# Fitting a nanobody to a polar, helical surface

How does a binder grip a surface where a few nonpolar side chains sit among charged and polar ones? Covering the nonpolar atoms releases water, but any polar group buried along the way needs a new partner. That is the problem at this largely helical site on a bacterial DUF1330 domain-containing protein.

Target sequence: MAFEMLIGIEVSDEQGYRQYREAMMPILKSYGGKFGYDFVVSEVLKSQTPEAINRVFTLIFPDEKTKEAFFTDAEYAKVKERHFKPSVSSVTRISEFTS

Starting nanobody: QVQLVESGGGLVQPRGSLRLSCAASGFTTEILVMSWYRQAPGKEREMVSTILLKPGRINYSDSVKGRFTISRDNAKNTVYLHMNSLKPEDTAVYYCNAYLSDEEPWGQGTQVTVSS

In silico complex, binder last:
């Protein structure tokens, strides 16, 4: 059974976010992780939280332990600081589930 | 175009060993990750082992940790899966996979059968 995260973000720098995706993908792949869905949001009709969302995606991991290992990975931390944090103004964790 | 060719599958007794090989060729961009996946009948394809080529970090699924070892020969662009202490549950088609910046090719697969 896989562990899946549904995430909404506000991308504030498209080029920087693209650089983040390029750098993080081999690290994600090395944990057996992948994207399941990846959407650019045209309009938010309803949200339970006040933060803006212009991108929605899912991340899939073999299990929750592996997800935790990915997000604490030292090389990922460098990629996050360099590319993610300057390019994303908010993160909304919509849901997590086993799929 | 990128090609991955697996070999080394076969029929083996429980507690036996096998070595799988995956040779990569035809790539024009750098290979970033090399992986082994497997698919048993009626199940989804699952990760077995990966190498993140820079810095050389290896991961294993919990089901094979301690029994399987992934390794590589950079000169031949080949990765190996050394499988020890094989169990009937390891019976599957084993696939090699590579991640490059612009593509994620798969091999054709090699059958491993562990019979009692």
């Amino acid at each position: 059974m896989a562990f899946e995260m549904l995430i909404g973000i506000e991308v504030s720098d498209e080029q920087g976010y693209r650089q983040y995706r390029e750098a993080m993908m081999p690290i994600l792949k090395s944990y057996g992780g992948k994207f399941g869905y990846d959407f650019v949001v045209s309009e938010v009709l309803k949200s339970q939280t006040p933060e803006a969302i212009n991108r929605v995606f899912t991340l899939i991991f073999p299990d929750e332990k592996t997800k935790e290992a990915f997000f604490t990975d030292a090389e990922y931390a460098k990629v996050k600081e360099r590319h993610f944090k300057p390019s994303v103004s908010s993160v909304t964790r919509i849901s997590e589930f086993t799929s | 175009q990128v090609q991955l060719v697996e070999s080394g599958g076969g029929l083996v007794q429980p507690r036996g060993s096998l070595r799988l090989s995956c040779a990569a060729s035809g790539f024009t961009t750098e290979i970033l990750v090399m992986s082994w996946y497997r698919q048993a009948p009626g199940k989804e394809r699952e990760m077995v082992s990966t190498i993140l080529l820079k810095p050389g970090r290896i991961n294993y699924s919990d089901s094979v940790k301690g029994r399987f070892t992934i390794s590589r020969d950079n000169a031949k662009n080949t990765v190996y899966l050394h499988m020890n202490s094989l169990k009937p549950e390891d019976t599957a088609v084993y696939y090699c996979n590579a991640y490059l910046s612009d593509e994620e090719p798969w091999g054709q697969g090699t059958q491993v059968t562990v019979s009692s």

Numbering is sequential along each chain, not by an antibody scheme. All structures and binding changes here are computational predictions rather than observations.

At the start, the binder's Leu32, Val33, Leu52 and Tyr99 surround target Pro26. Its Tyr37, Asn97 and Glu104 make polar contacts with target Lys29, while Thr50 and Asn59 hydrogen-bond to the backbone of target Ser30. Each round edits the template, the best nanobody so far.

## Round 1: Gly56Asn

What does adding a side chain at this CDR2 glycine do?

Result: Gly56Asn is predicted to improve binding and joins the template. Neither residue keeps in contact with the target, but neighbouring Pro55 now rests against target Glu75. The benefit may come through the loop's shape.

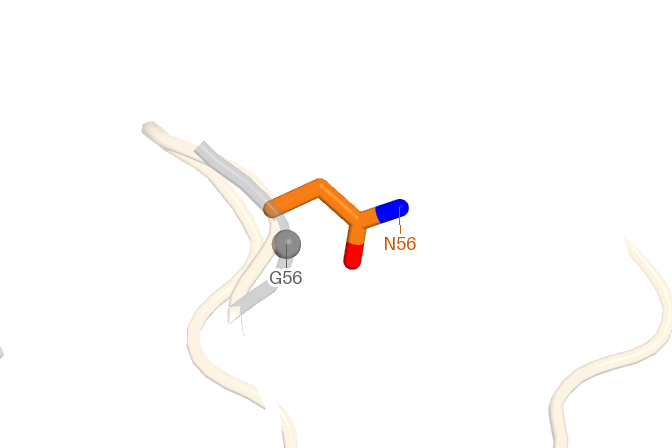
Gly56Asn, with the old side chain gray and the new one orange; target residues, blue in close-ups, are too distant to appear. Throughout, dashed lines are the polar contacts of just the one model drawn; a bond that most other predictions lack is treated as absent in the text.

## Round 2: Thr29Ser

Does the methyl group of this CDR1 threonine matter?

Result: With Thr29Ser, predicted binding is essentially unchanged, and the template keeps threonine. Neither side chain engages the target, so the methyl probably contributes little.

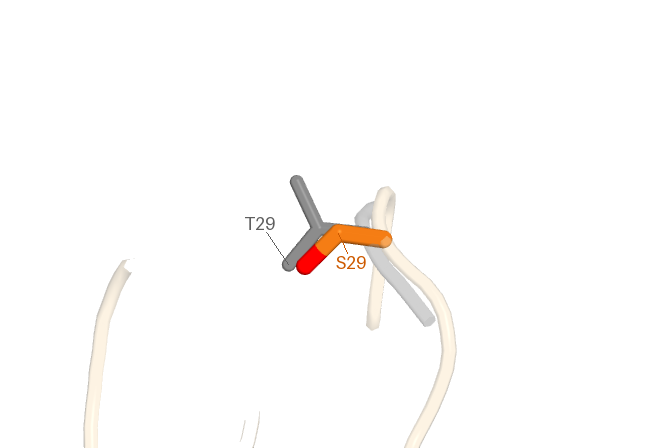
Thr29Ser, with no target residue near enough to draw.

## Round 3: Ser35Asp

What follows from introducing an acid in CDR1?

Result: Ser35Asp comes out far behind in the prediction. Serine only grazes target Lys29, whereas aspartate forms a salt bridge with it. The binder's Glu104 already pairs with that lysine, so a second acid may cost more in lost hydration than it repays.

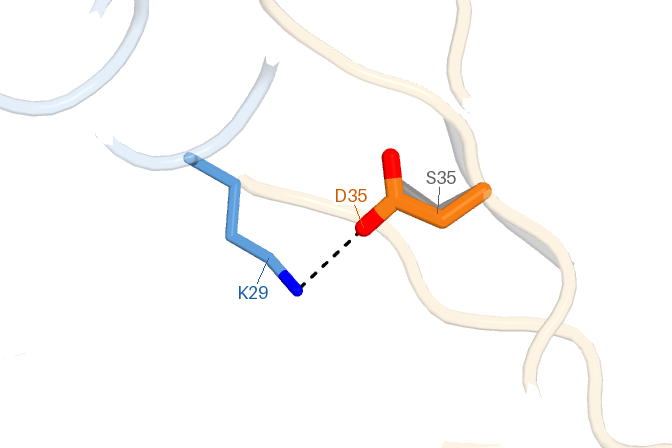
Ser35Asp beside target Lys29.

## Round 4: Leu52Phe and Tyr99Phe

How does phenylalanine fare in both CDR2 and CDR3?

Result: The pair is predicted to impair binding severely and is dropped. In the template, Leu52 touches target Pro26 and Ser30, and Tyr99 touches target Met25 and Pro26. The variant cannot be placed reliably, so added bulk at 52 and the missing hydroxyl at 99 both remain suspects.

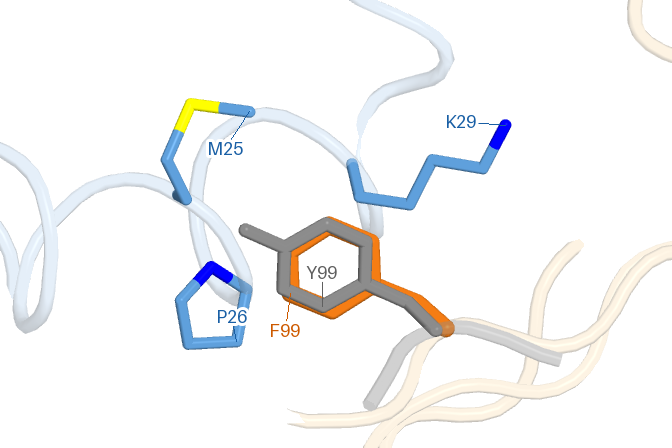
Tyr99Phe with target Met25, Pro26 and Lys29.

## Round 5: Met34Tyr and Glu103Gly

What about an aromatic ring in CDR1 and one less charge in CDR3?

Result: This pair comes out ahead in the prediction, and both edits enter the template. Neither position holds a target contact before or after, so contacts do not explain the gain, and neither edit can be credited alone.

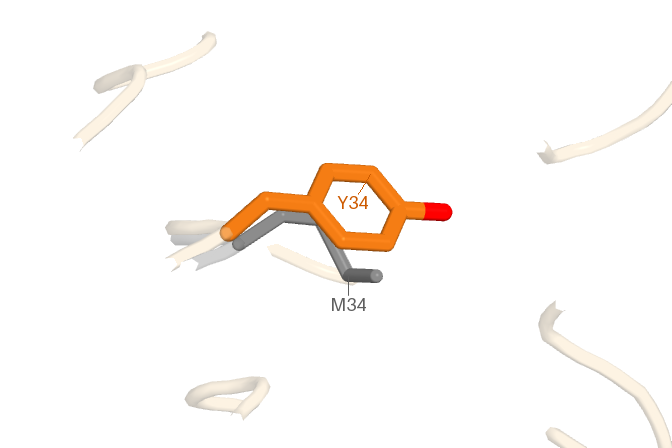
Met34Tyr, with no target residue within drawing range.

## Round 6: Tyr99Pro

How does proline compare with tyrosine in CDR3?

Result: Tyr99Pro sharply reduces predicted binding. Tyrosine spans target Met25, Pro26 and Lys29, while proline reaches only the lysine. The binder's Asn97 also loses its hydrogen bond to that lysine. Shorter reach and a constrained backbone are plausible causes.

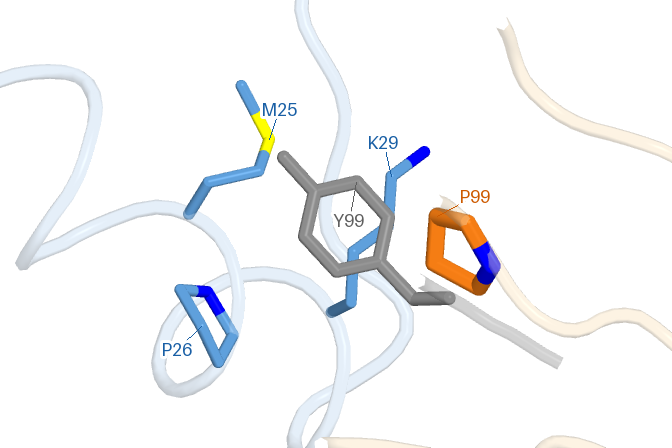
Tyr99Pro with target Met25, Pro26 and Lys29.

## Round 7: Asn59Tyr and Tyr99Asn

What if CDR2 and CDR3 exchange an amide and a ring?

Result: The exchange falls far behind in the prediction. It replaces both Asn59, which bonds to the backbone of target Ser30, and the ring covering target Met25, Pro26 and Lys29. No trustworthy arrangement emerges to show which matters more.

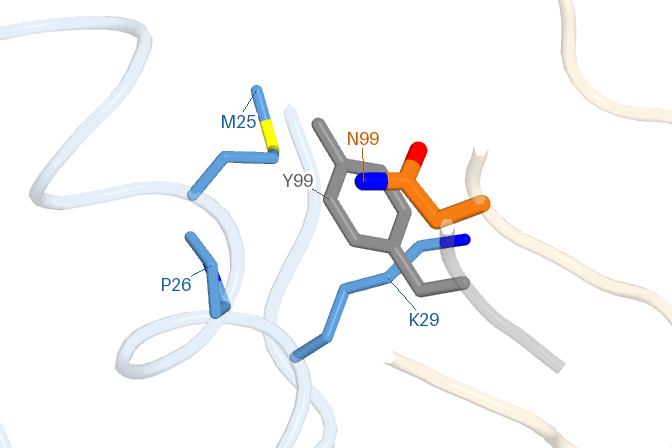
Tyr99Asn with target Met25, Pro26 and Lys29.

## Round 8: Leu32Phe and Asn59Thr

How does a larger CDR1 residue combine with a shorter CDR2 residue?

Result: Predicted binding is reduced, and the template stands. Phe32 still meets target Pro26, and Thr59 retains the hydrogen bond to the backbone of target Ser30. These matching contacts leave the loss unexplained.

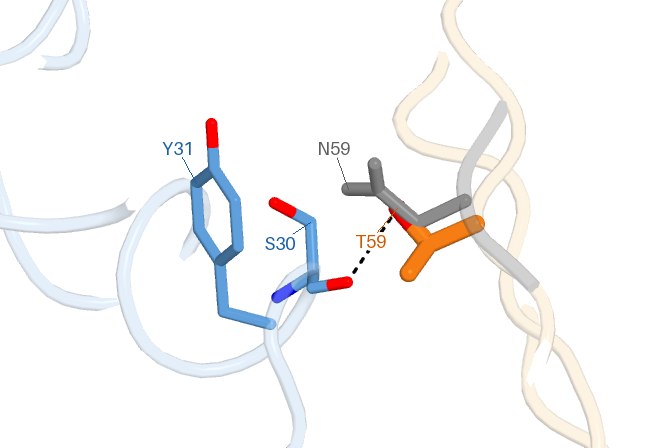
Asn59Thr near target Ser30 and Tyr31.

## Round 9: Val33Tyr and Leu52Ser

What happens when bulk moves from CDR2 to CDR1?

Result: A large loss of binding is predicted. Val33 and Leu52 both lie against target Pro26, with Val33 also touching target Lys29. Tyrosine might crowd this space and serine might leave a gap, but the variant's position is too uncertain to tell.

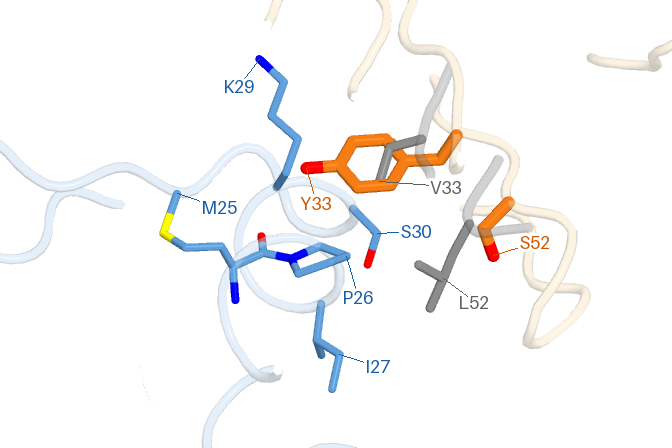
Val33Tyr and Leu52Ser laid onto the earlier design's pose, with target Met25, Pro26, Ile27, Lys29 and Ser30.

## Round 10: Tyr99Lys

How does a flexible, positive side chain behave in CDR3?

Result: Tyr99Lys is predicted to impair binding. Lysine keeps the contact with target Met25 but gives up those with Pro26 and Lys29. Its narrow chain probably covers less surface than the ring, and target Lys29 may repel its charge.

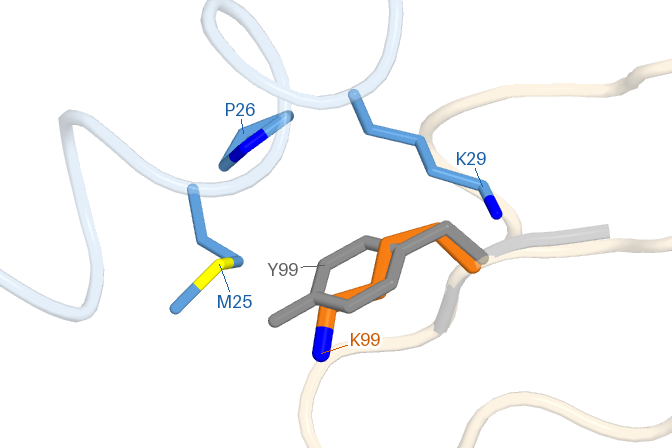
Tyr99Lys with target Met25, Pro26 and Lys29.

## Round 11: Arg57Trp and Asn59Ser

What do an indole and a small hydroxyl group do in CDR2?

Result: Together they greatly reduce predicted binding. Tryptophan cannot reproduce Arg57's salt bridge to target Asp73, and serine may not reach the backbone of target Ser30 as Asn59 does. Without a dependable model of the complex, both explanations stay tentative.

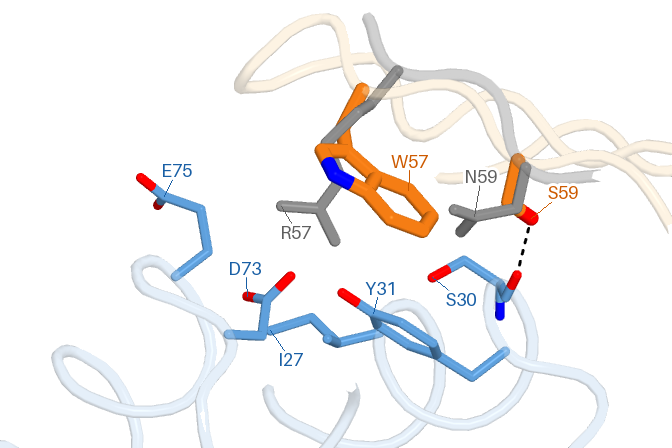
Arg57Trp and Asn59Ser with target Ile27, Ser30, Tyr31, Asp73 and Glu75.

## Round 12: Asn59Trp and Glu104Asp

How does a large CDR2 ring combine with a shorter CDR3 acid?

Result: The prediction puts this pair far behind. Asp104 preserves the salt bridge to target Lys29, while Trp59 loses the bond to target Ser30 and finds no lasting replacement. That points toward position 59, although the shorter acid may contribute.

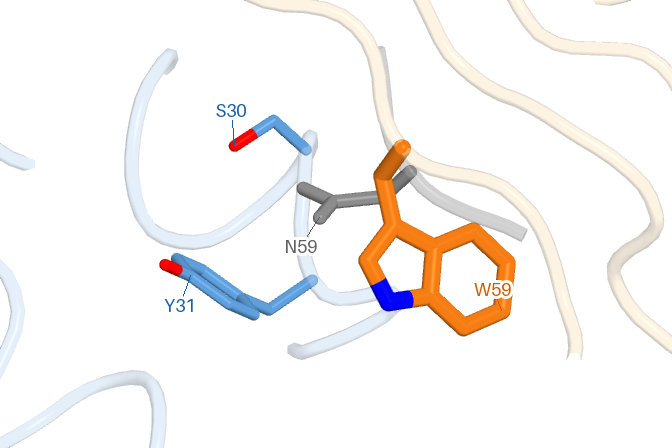
Asn59Trp near target Ser30 and Tyr31.

## Round 13: Leu32Met and Leu52Glu

What if leucines in CDR1 and CDR2 become a thioether and an acid?

Result: Predicted binding drops steeply. Both positions still touch target Pro26, and Glu52 adds target Ser30, but the binder's Pro55 leaves target Glu75. An unpaired charge against a nonpolar ring could be costly, though methionine's share is unknown.

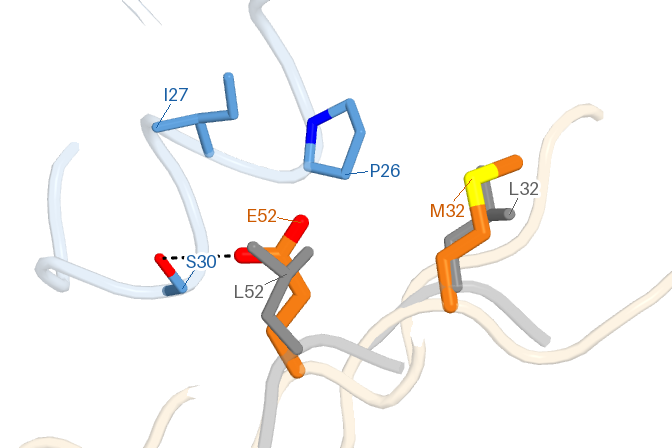
Leu52Glu and Leu32Met with target Pro26, Ile27 and Ser30.

## Round 14: Val33Asn

How does an amide compare with valine in CDR1?

Result: Val33Asn is predicted to impair binding greatly. Asparagine still touches target Pro26 and gains a hydrogen bond to its backbone, but loses valine's contact with target Lys29. The new bond apparently cannot replace a snug nonpolar fit.

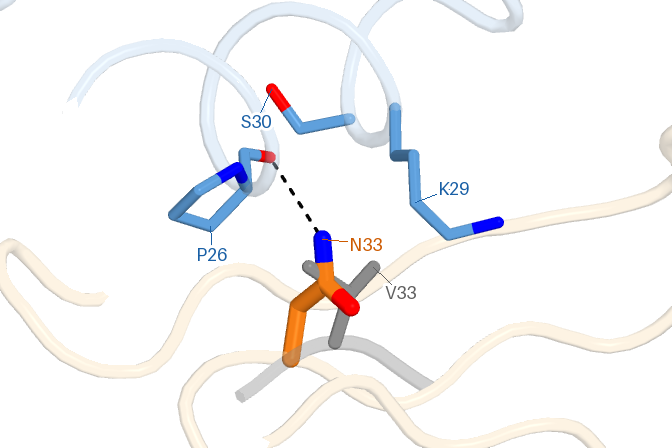
Val33Asn with target Pro26, Lys29 and Ser30.

## Round 15: Pro55Thr

What does exchanging the CDR2 proline for threonine do?

Result: Pro55Thr comes out behind in the prediction. Proline sits against target Glu75, which threonine only brushes. The proline ring may supply both contact surface and loop rigidity.

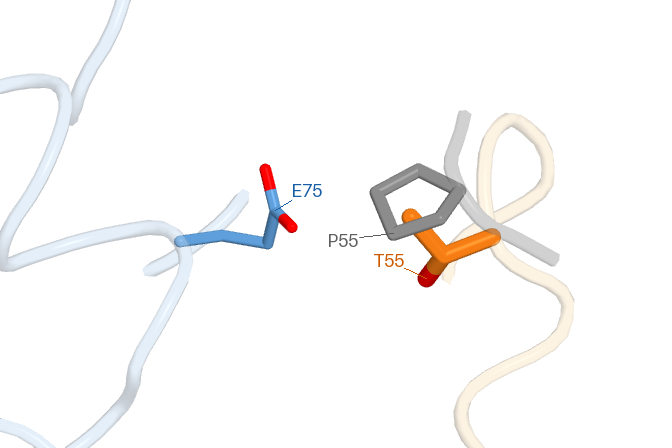
Pro55Thr beside target Glu75.

## Round 16: Leu52His

How does a polar ring fare at this CDR2 position?

Result: With Leu52His, predicted binding is much reduced. Leucine touches only target Pro26, whereas histidine also reaches target Ile27 and Ser30. The wider contact may bury ring nitrogens without hydrogen-bond partners.

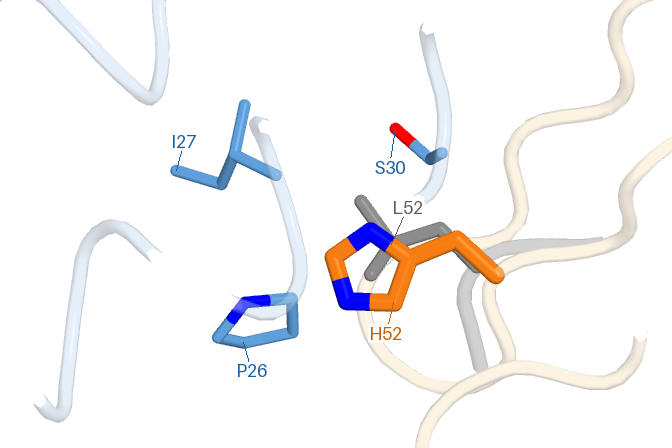
Leu52His with target Pro26, Ile27 and Ser30.

## Round 17: Leu52Val and Tyr99Leu

What do smaller nonpolar residues do in CDR2 and CDR3?

Result: The pair is predicted to impair binding. Leu99 keeps tyrosine's contacts with target Met25, Pro26 and Lys29, but Val52 only skims target Pro26 and Ser30. The binder's Arg57 gains a hydrogen bond to target Tyr31, while Pro55 loses target Glu75. Looser packing may be responsible, though neither edit is isolated.

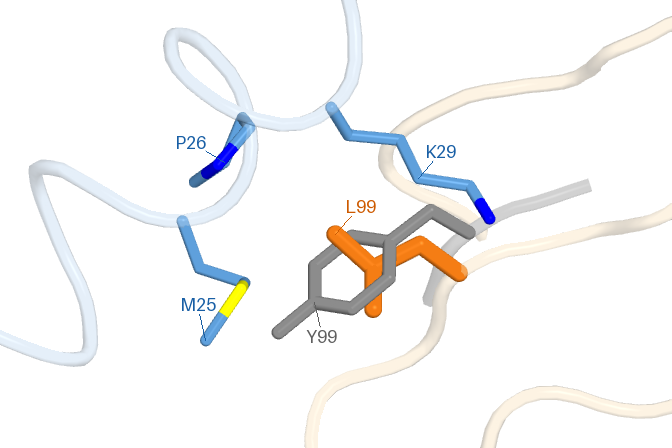
Tyr99Leu with target Met25, Pro26 and Lys29.

## Round 18: Tyr99Ile

How does a side chain that branches near the backbone behave in CDR3?

Result: Tyr99Ile comes out far behind in the prediction. Of tyrosine's three target partners, isoleucine keeps only Lys29, and the binder's Val33 and Asn97 lose their contacts with that lysine. As with proline, short reach seems to combine with disturbance of the neighbours.

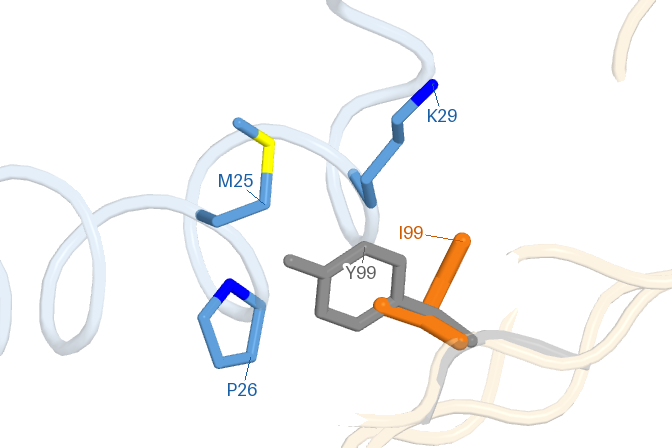
Tyr99Ile with target Met25, Pro26 and Lys29.

## The design carrying Met34Tyr, Gly56Asn and Glu103Gly

The best design is the template from round 5. It comes out far ahead of the start in the prediction and has a confidently modelled interface, although none of its edited residues holds a target contact.

Final nanobody: QVQLVESGGGLVQPRGSLRLSCAASGFTTEILVYSWYRQAPGKEREMVSTILLKPNRINYSDSVKGRFTISRDNAKNTVYLHMNSLKPEDTAVYYCNAYLSDGEPWGQGTQVTVSS

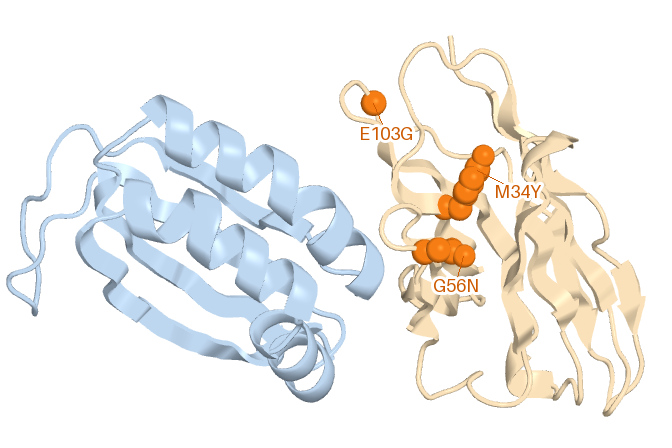
The final complex, with the target pale blue, the binder pale orange and side chains that differ from the start as orange spheres.

## What this target wants

Around target Met25, Pro26 and Lys29, the predictions favor well-fitted, largely nonpolar binder side chains: valine at 33, leucine at 52 and the broad ring of tyrosine at 99. Leu32 completes this group, though it is never edited alone.

The modelled polar contacts join the binder's Asn97 and Glu104 to target Lys29, Thr50 and Asn59 to the backbone of target Ser30, and Arg57 to target Asp73. These suggest keeping hydrogen-bonding groups and complementary charges there, although no round isolates them. The predictions also favor Pro55 against target Glu75, with asparagine beside it at 56.

They argue against an extra acid at binder position 35, polar replacements at 33 or 52, and short or positively charged residues at 99. An added salt bridge or hydrogen bond does not by itself improve predicted binding here, and the gains come from positions just outside the contact surface.